User: Which surface of DNA-directed RNA polymerase subunit K, from a Thermoproteota archaeon, does this nanobody cover?

Target: MNSWCKLGPKRLTKYEKVKIVTIRALQLAKGAPPLLKDIPPYLRSPIEIAERELEAGVLPIVVERATKGGRVCRIKVKELLGHSGKS

Starting nanobody: QVQLQESGGGLVQAGGSLRLSCAASGTTISNFRMGWYRQAPGKEREFVATIFADDGTIYADSVKGRFTISRDNAKNTVYLQMNSLKPEDTAVYYCAVRTFSLLGRKYWGQGTQVTVSS

The predicted pose of the binder on its target:
């Protein structure tokens, strides 16, 4: 996370998680290959696969957050997953 | 049942090195992000390092350049190489994994003590 981009909590919000999982699940449902190896053969739900991909930190994505002044701050999802130490 | 066991802690002089290990059982770790955390007496547990399923890593600012997280999937084990240790690195070090789902359970090891003397 760059030093000037300090908007919001050092974790993904529930809204950000839902949006990421929904978009990724649609990609998987359209035939995008999963980014995880060794997915159990019985696991066919695009939503469940997308959730696992997010939690594993393999999605190459950023989230955008806006300042009150209108500047957009872009944060790598990995940065928001790695600092979360709580349950 | 997921279990994590840390090892490799001990007493070391400032400037020295230690390598911590976290052996996992009850699950294969290759598809999960794994993390190291630490807690000094009287302080809250703090983030140290994370390794993601694609082997990407991130570190707390206080340890960047000194600590390296790594993983050996064949041994189902995560490591923390700690170099240039300082007295302020003294803490109990915990390994953690978050398994499936957005509400997924986080599993913690029992911790290993690292003490850095001046």
């Amino acid at each position: 996370m760059n030093s000037w981009c300090k908007l919001g909590p050092k974790r993904l919000t529930k809204y950000e998680k839902v949006k990421i999982v929904t978009i990724r699940a649609l990609q998987l449902a359209k035939g995008a290959p999963p980014l995880l190896k060794d997915i159990p053969p019985y696991l066919r739900s695009p939503i469940e696969i997308a959730e696992r991909e997010l939690e594993a930190g393999v999605l190459p994505i950023v989230v955008e957050r806006a300042t009150k002044g209108g500047r957009v701050c872009r944060i790598k999802v990995k940065e928001l997953l790695g600092h979360s130490g709580k349950s | 049942q997921v279990q994590l066991q840390e090892s490799g802690g001990g007493l070391v002089q400032a400037g020295g090195s230690l390598r911590l290990s976290c052996a996992a059982s009850g699950t294969t770790i290759s598809n999960f992000r794994m993390g190291w955390y630490r807690q000094a007496p009287g302080k809250e547990r703090e983030f140290v390092a994370t390794i993601f399923a694609d082997d990407g890593t991130i570190y707390a600012d206080s340890v960047k350049g000194r600590f390296t997280i790594s993983r050996d999937n064949a041994k189902n084990t995560v490591y923390l190489q700690m170099n240039s240790l300082k007295p302020e690195d003294t803490a109990v070090y915990y390994c953690a994994v978050r398994t499936f789902s957005l509400l997924g359970r986080k599993y913690w090891g029992q911790g290993t003590q690292v003490t850095v003397s001046s």

Reply: It covers the target's helix around Glu55 and Ala56, the following loop, a short helix bearing Lys78 and Glu79, and the tail from Leu81 onward. The loop around Leu36 lies at one edge. Numbering is sequential along each chain, not an antibody scheme. Every structure and binding outcome here is a computer prediction, not a measurement.

User: What happens with p.Asn31Ile, p.Tyr59Ser and p.Phe100Tyr in the binder?

Reply: Together they are expected to hurt. In CDR1, Asn31 touches target Leu36 and hydrogen-bonds to the Lys37 backbone, whereas isoleucine, lacking a polar group, only rests against Asp38. Tyr100 in CDR3 keeps target Arg52 and adds Leu36, while position 59 makes no lasting contact either way. The lost bond may matter, although binder Arg33 gains one to the target's Leu81 backbone. The starting design remains the current lead.

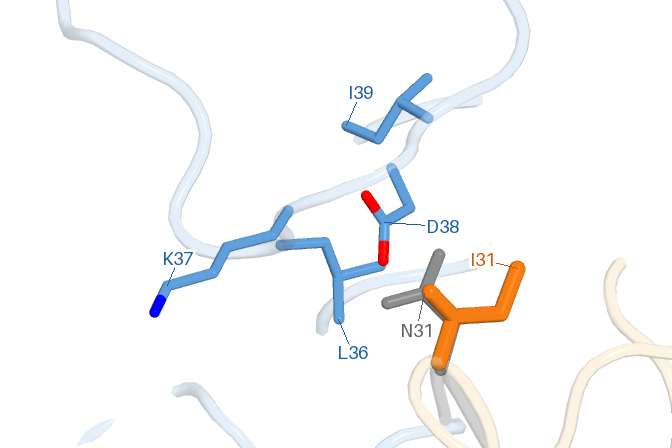
Position 31 in p.Asn31Ile near target Leu36, Lys37 and Asp38, with the old side chain gray, the new one orange and target residues blue. Here and below, any dashes link polar atoms that lie close in one sampled model; the text counts only contacts that most of the models share.

User: And p.Arg33Tyr, p.Phe100Ser and p.Lys106Arg?

Reply: This is a large predicted loss, with no reliable placement on the target. Binder Arg33 forms a salt bridge and a backbone hydrogen bond with target Glu55, and neutral tyrosine cannot supply that charge. Phe100's contact with target Arg52 and Lys106's bond to the target's Ser84 backbone are also at stake, so no single substitution can be blamed.

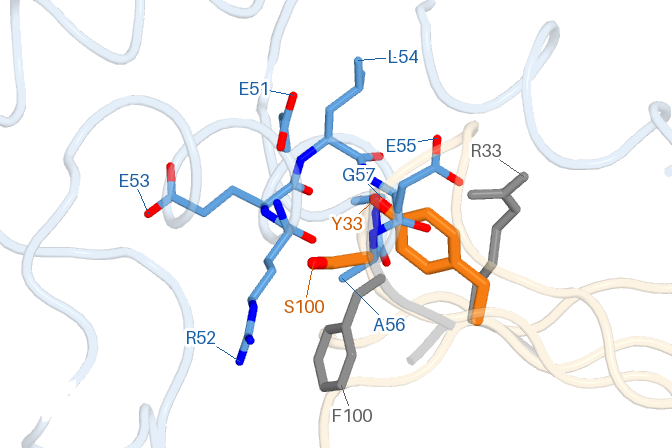
Substitutions p.Arg33Tyr and p.Phe100Ser laid onto the earlier pose, near target Arg52 and Glu55.

User: How about p.Asp54Ser, p.Arg98Asn and p.Phe100Lys?

Reply: The predicted effect is strongly negative, and the binding position becomes uncertain. Binder Asp54 and Arg98 lose the charges that pair with target Lys78 and Glu55, respectively, while lysine at 100 could repel target Arg52. Any of these might contribute.

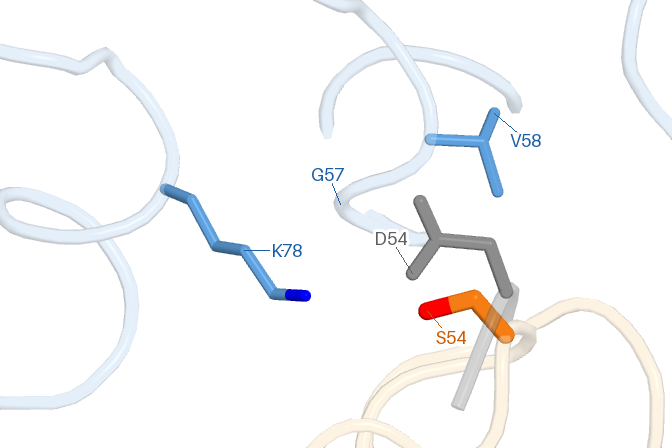
Substitution p.Asp54Ser near target Val58 and Lys78.

User: What does p.Ile58Glu do?

Reply: It is computed to be roughly neutral, so the current lead stays. In CDR2, Ile58 lies against target Glu79 and Gly82. Glutamate still touches Glu79, but brings like charges together. The site seems tolerant, and a new contact between binder Arg33 and target Ala56 may offset some repulsion.

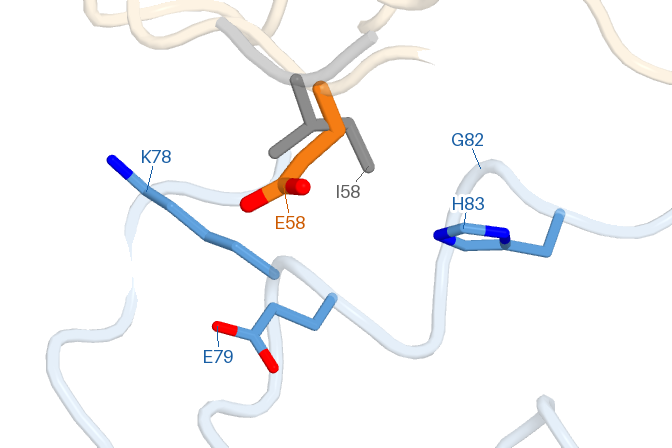
Substitution p.Ile58Glu near target Glu79 and Gly82.

User: And p.Asp54Leu?

Reply: It is expected to hurt badly, leaving no dependable model of the complex. Asp54 in CDR2 touches target Val58 and pairs with Lys78. Leucine might suit the hydrophobic valine, but it cannot form the salt bridge, which suggests that charge or compact size matters here.

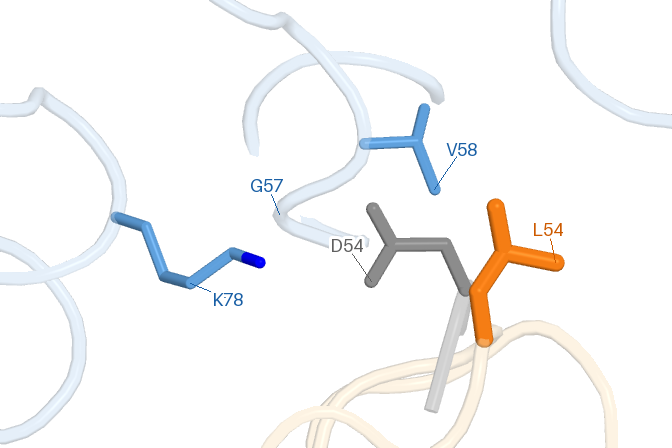
Substitution p.Asp54Leu beside target Val58 and Lys78.

User: What about p.Asn31Phe, p.Thr50Leu and p.Arg98Gly?

Reply: The combination is computed to be very unfavorable, and the nanobody finds no convincing position. Binder Asn31, Thr50 and Arg98 hydrogen-bond to the target backbone at Lys37, Gly82 and Lys86, respectively. None of the replacements has a polar side chain to do so, and glycine also forfeits the salt bridge to target Glu55. Their shares cannot be separated.

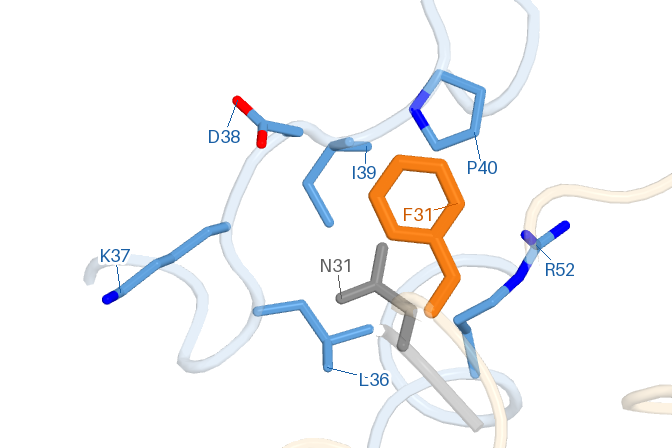
Substitution p.Asn31Phe near target Leu36, Lys37 and Asp38.

User: How do p.Phe52Trp, p.Tyr59Ser and p.Arg98Gln fare?

Reply: They bring a steep predicted loss, without a trustworthy bound arrangement. The ring of Phe52 in CDR2 nestles among target Gly57, Lys78 and Leu81, where tryptophan may be too bulky. Glutamine also removes the charge at binder position 98, so the cause stays open.

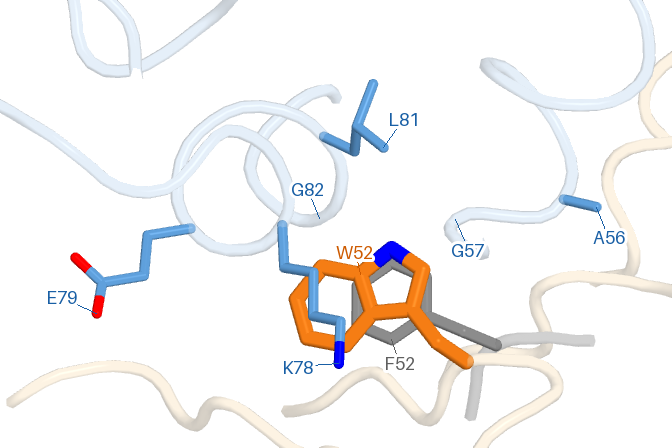
Substitution p.Phe52Trp among target Gly57, Lys78 and Leu81.

User: What if p.Phe52Trp comes with p.Asp54Gly and p.Ser101Gly?

Reply: That is also expected to hurt greatly, with the complex left unresolved. Binder Ser101 only grazes target Glu55, so likelier causes are the larger ring and the missing salt bridge to target Lys78. The added glycines could also loosen the binder's loops.

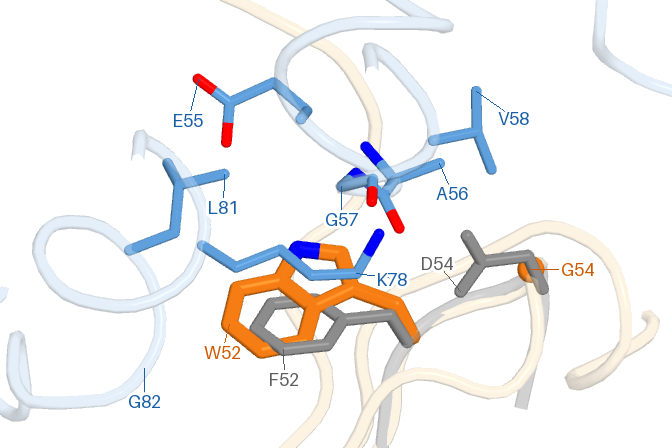
Substitutions p.Phe52Trp and p.Asp54Gly laid onto the earlier pose, near target Gly57, Val58 and Lys78.

User: And p.Phe52Ile alone?

Reply: The predicted effect is sharply negative, and no credible pose emerges. Isoleucine is hydrophobic too, but shorter and branched. It probably cannot reproduce the flat ring's fit against target Gly57, Lys78 and Leu81.

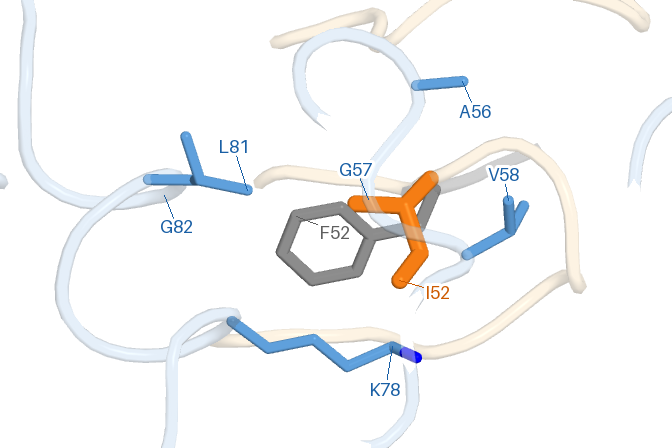
Substitution p.Phe52Ile laid onto the earlier pose, near target Gly57, Lys78 and Leu81.

User: What comes of p.Phe52Gly, p.Asp54Glu and p.Lys106His?

Reply: A large predicted loss, with the nanobody's placement in doubt. Glycine removes the ring entirely, glutamate keeps the charge facing target Lys78 but lengthens its reach, and histidine may fall short of the target's Ser84 backbone. The missing ring could suffice, so this says little about the other substitutions.

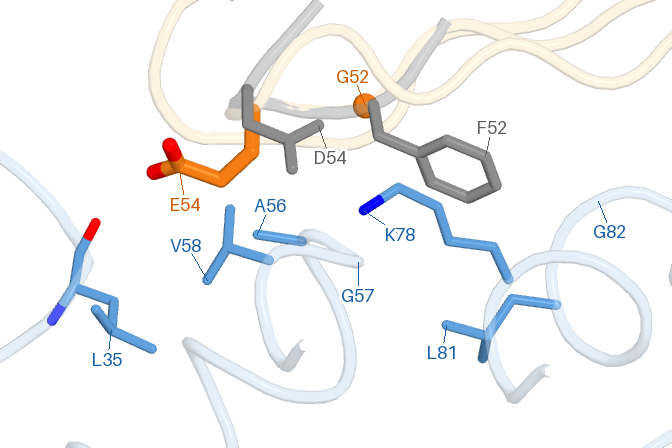
Substitutions p.Phe52Gly and p.Asp54Glu laid onto the earlier pose, near target Val58, Lys78 and Leu81.

User: What about p.Ala53Leu?

Reply: It is computed to be highly unfavorable, yielding no reliable complex. Ala53 in CDR2 sits against target Ala56, and their backbones share a hydrogen bond. Such a close approach probably leaves no room for leucine.

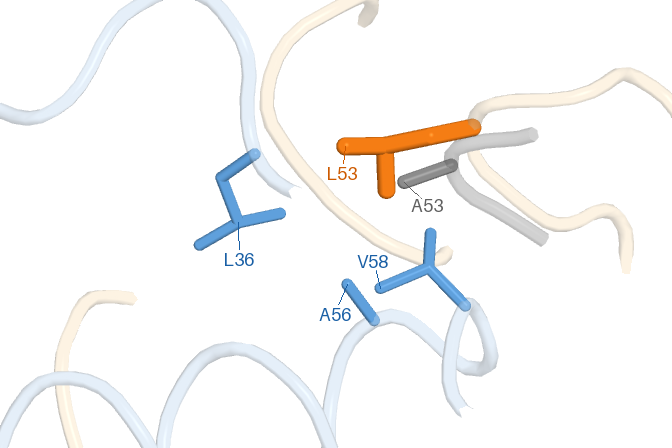
Substitution p.Ala53Leu near target Leu36, Ala56 and Val58.

User: And p.Phe52Glu, p.Asp54Ile and p.Leu102Asn?

Reply: These are expected to hurt severely, and no bound position stands out. The binder gives up its ring beside target Leu81, its aspartate facing Lys78, and the leucine touching target Lys17. Moving the negative charge from binder position 54 to 52 apparently does not compensate.

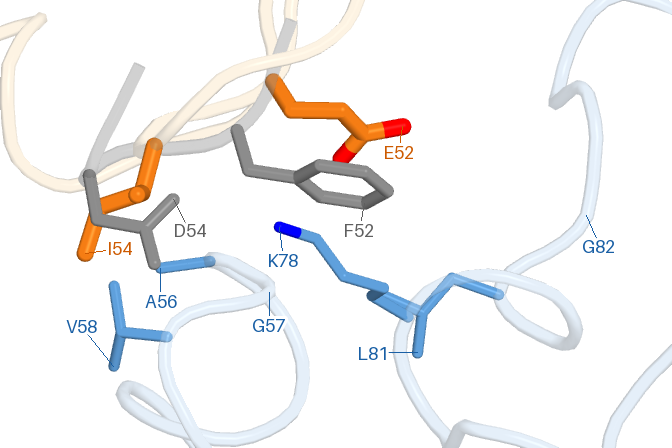
Substitutions p.Phe52Glu and p.Asp54Ile near target Val58, Lys78 and Leu81.

User: What does p.Arg98Ser do?

Reply: The predicted effect is about neutral, and the starting design is still the current lead. Arg98 in CDR3 pairs with target Glu55 and bonds to the Lys86 backbone, while serine makes no persistent contact. Binder Arg33 may satisfy Glu55 well enough alone. This suggests that the earlier losses involving position 98 owe more to the accompanying substitutions.

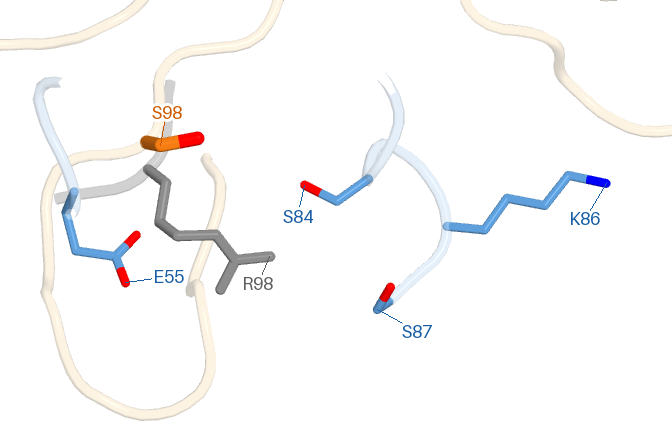
Substitution p.Arg98Ser near target Glu55 and Lys86.

User: How about p.Thr50Gln, p.Ile58Arg and p.Ser101Asn?

Reply: This design is a predicted gain and becomes the current lead. Binder Arg58 still touches target Glu79 and adds hydrogen bonds to the Lys78 and Leu81 backbones, whose carbonyls suit arginine's donor groups. Gln50 gives up threonine's bond to target Gly82, but framework Tyr37 now bonds there. Asn101 rests against target Glu51, and framework Trp108 reaches target Gly85. Arg58 is a plausible contributor, though no design isolates it.

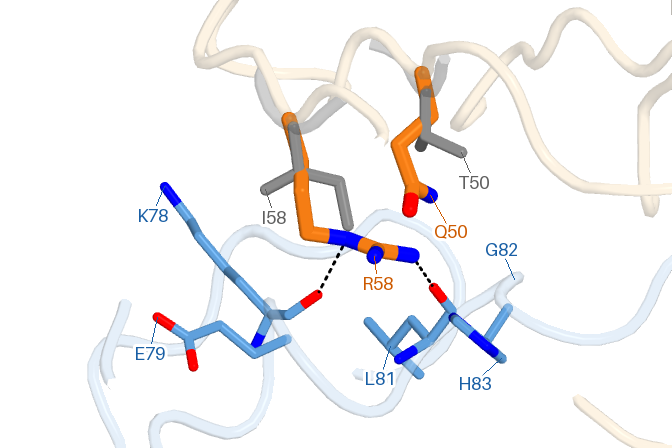
Substitutions p.Ile58Arg and p.Thr50Gln near target Lys78, Glu79, Leu81 and Gly82.

User: And p.Phe52Tyr on that design?

Reply: It is computed to be favorable, and joins the current lead. Tyrosine keeps the ring against target Gly57 and Lys78, drops the Leu81 contact, and gains a hydrogen bond to the Lys78 backbone. Its hydroxyl likely adds a polar anchor while preserving the flat shape that isoleucine lacks.

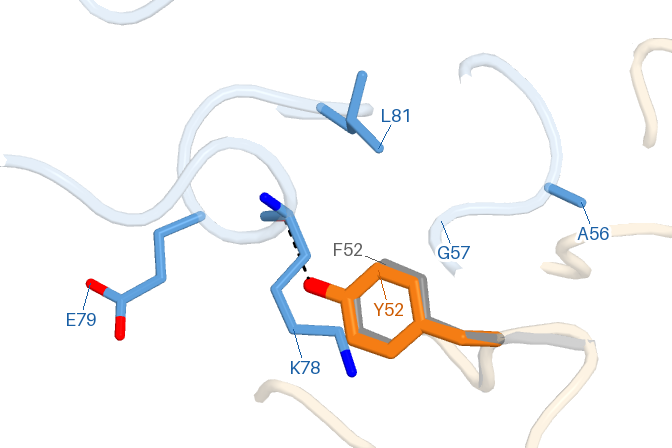
Substitution p.Phe52Tyr near target Gly57, Lys78 and Leu81.

User: What about adding p.Arg98His, p.Asn101Arg and p.Gly104Leu?

Reply: The predicted effect is negative, so the current lead stands. Histidine loses the salt bridge to target Glu55, Arg101 loses asparagine's contact with target Glu51, and position 104 stays clear of the target either way. Since serine at 98 is tolerated in the starting design, the salt bridge alone may not explain this.

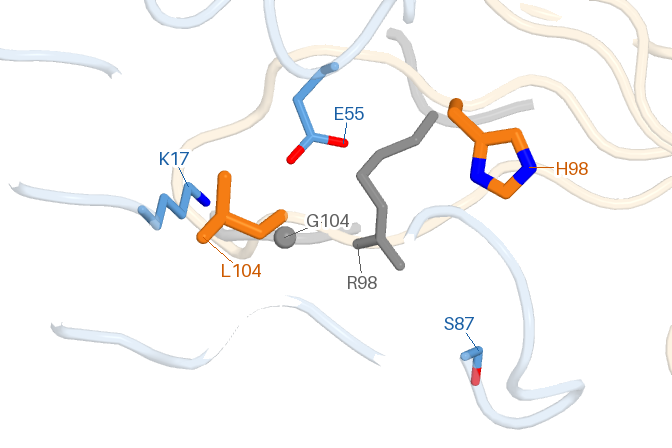
Substitutions p.Arg98His and p.Gly104Leu, with target Lys17, Glu55 and Ser87.

User: Which design is best overall?

Reply: The one carrying p.Thr50Gln, p.Phe52Tyr, p.Ile58Arg and p.Ser101Asn. It is a large predicted gain over the start, with a moderately confident interface. In its model, binder Gln50 and Arg58 both bond to the target's Leu81 backbone, and Arg58 also bonds to His83.

Final nanobody: QVQLQESGGGLVQAGGSLRLSCAASGTTISNFRMGWYRQAPGKEREFVAQIYADDGTRYADSVKGRFTISRDNAKNTVYLQMNSLKPEDTAVYYCAVRTFNLLGRKYWGQGTQVTVSS

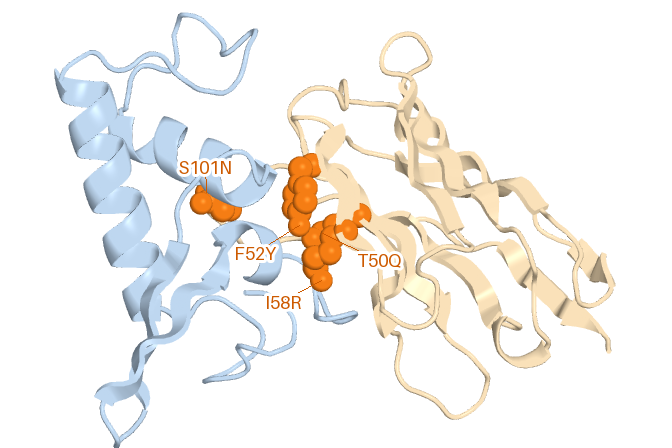
The whole final complex, target pale blue and binder pale orange, with side chains that differ from the start as orange spheres.

User: So what does this target want from a binder?

Reply: The predictions favor a closely fitted CDR2. That means a flat ring at binder position 52, preferably tyrosine, against target Gly57 and Lys78, a small alanine at 53 against target Ala56, and aspartate at 54 facing target Lys78. They also favor hydrogen-bond donors at 50 and 58 toward the target backbone around Leu81, together with Asn101 by target Glu51, though these only appear as a set.

Binder Arg33 facing target Glu55 and Asn31 by target Lys37 look worth keeping, with less direct evidence, while Arg98 appears more replaceable. The predictions argue against trading the ring at 52 for an aliphatic side chain, adding bulk at 53, or putting a hydrophobic residue in place of the charge at 54.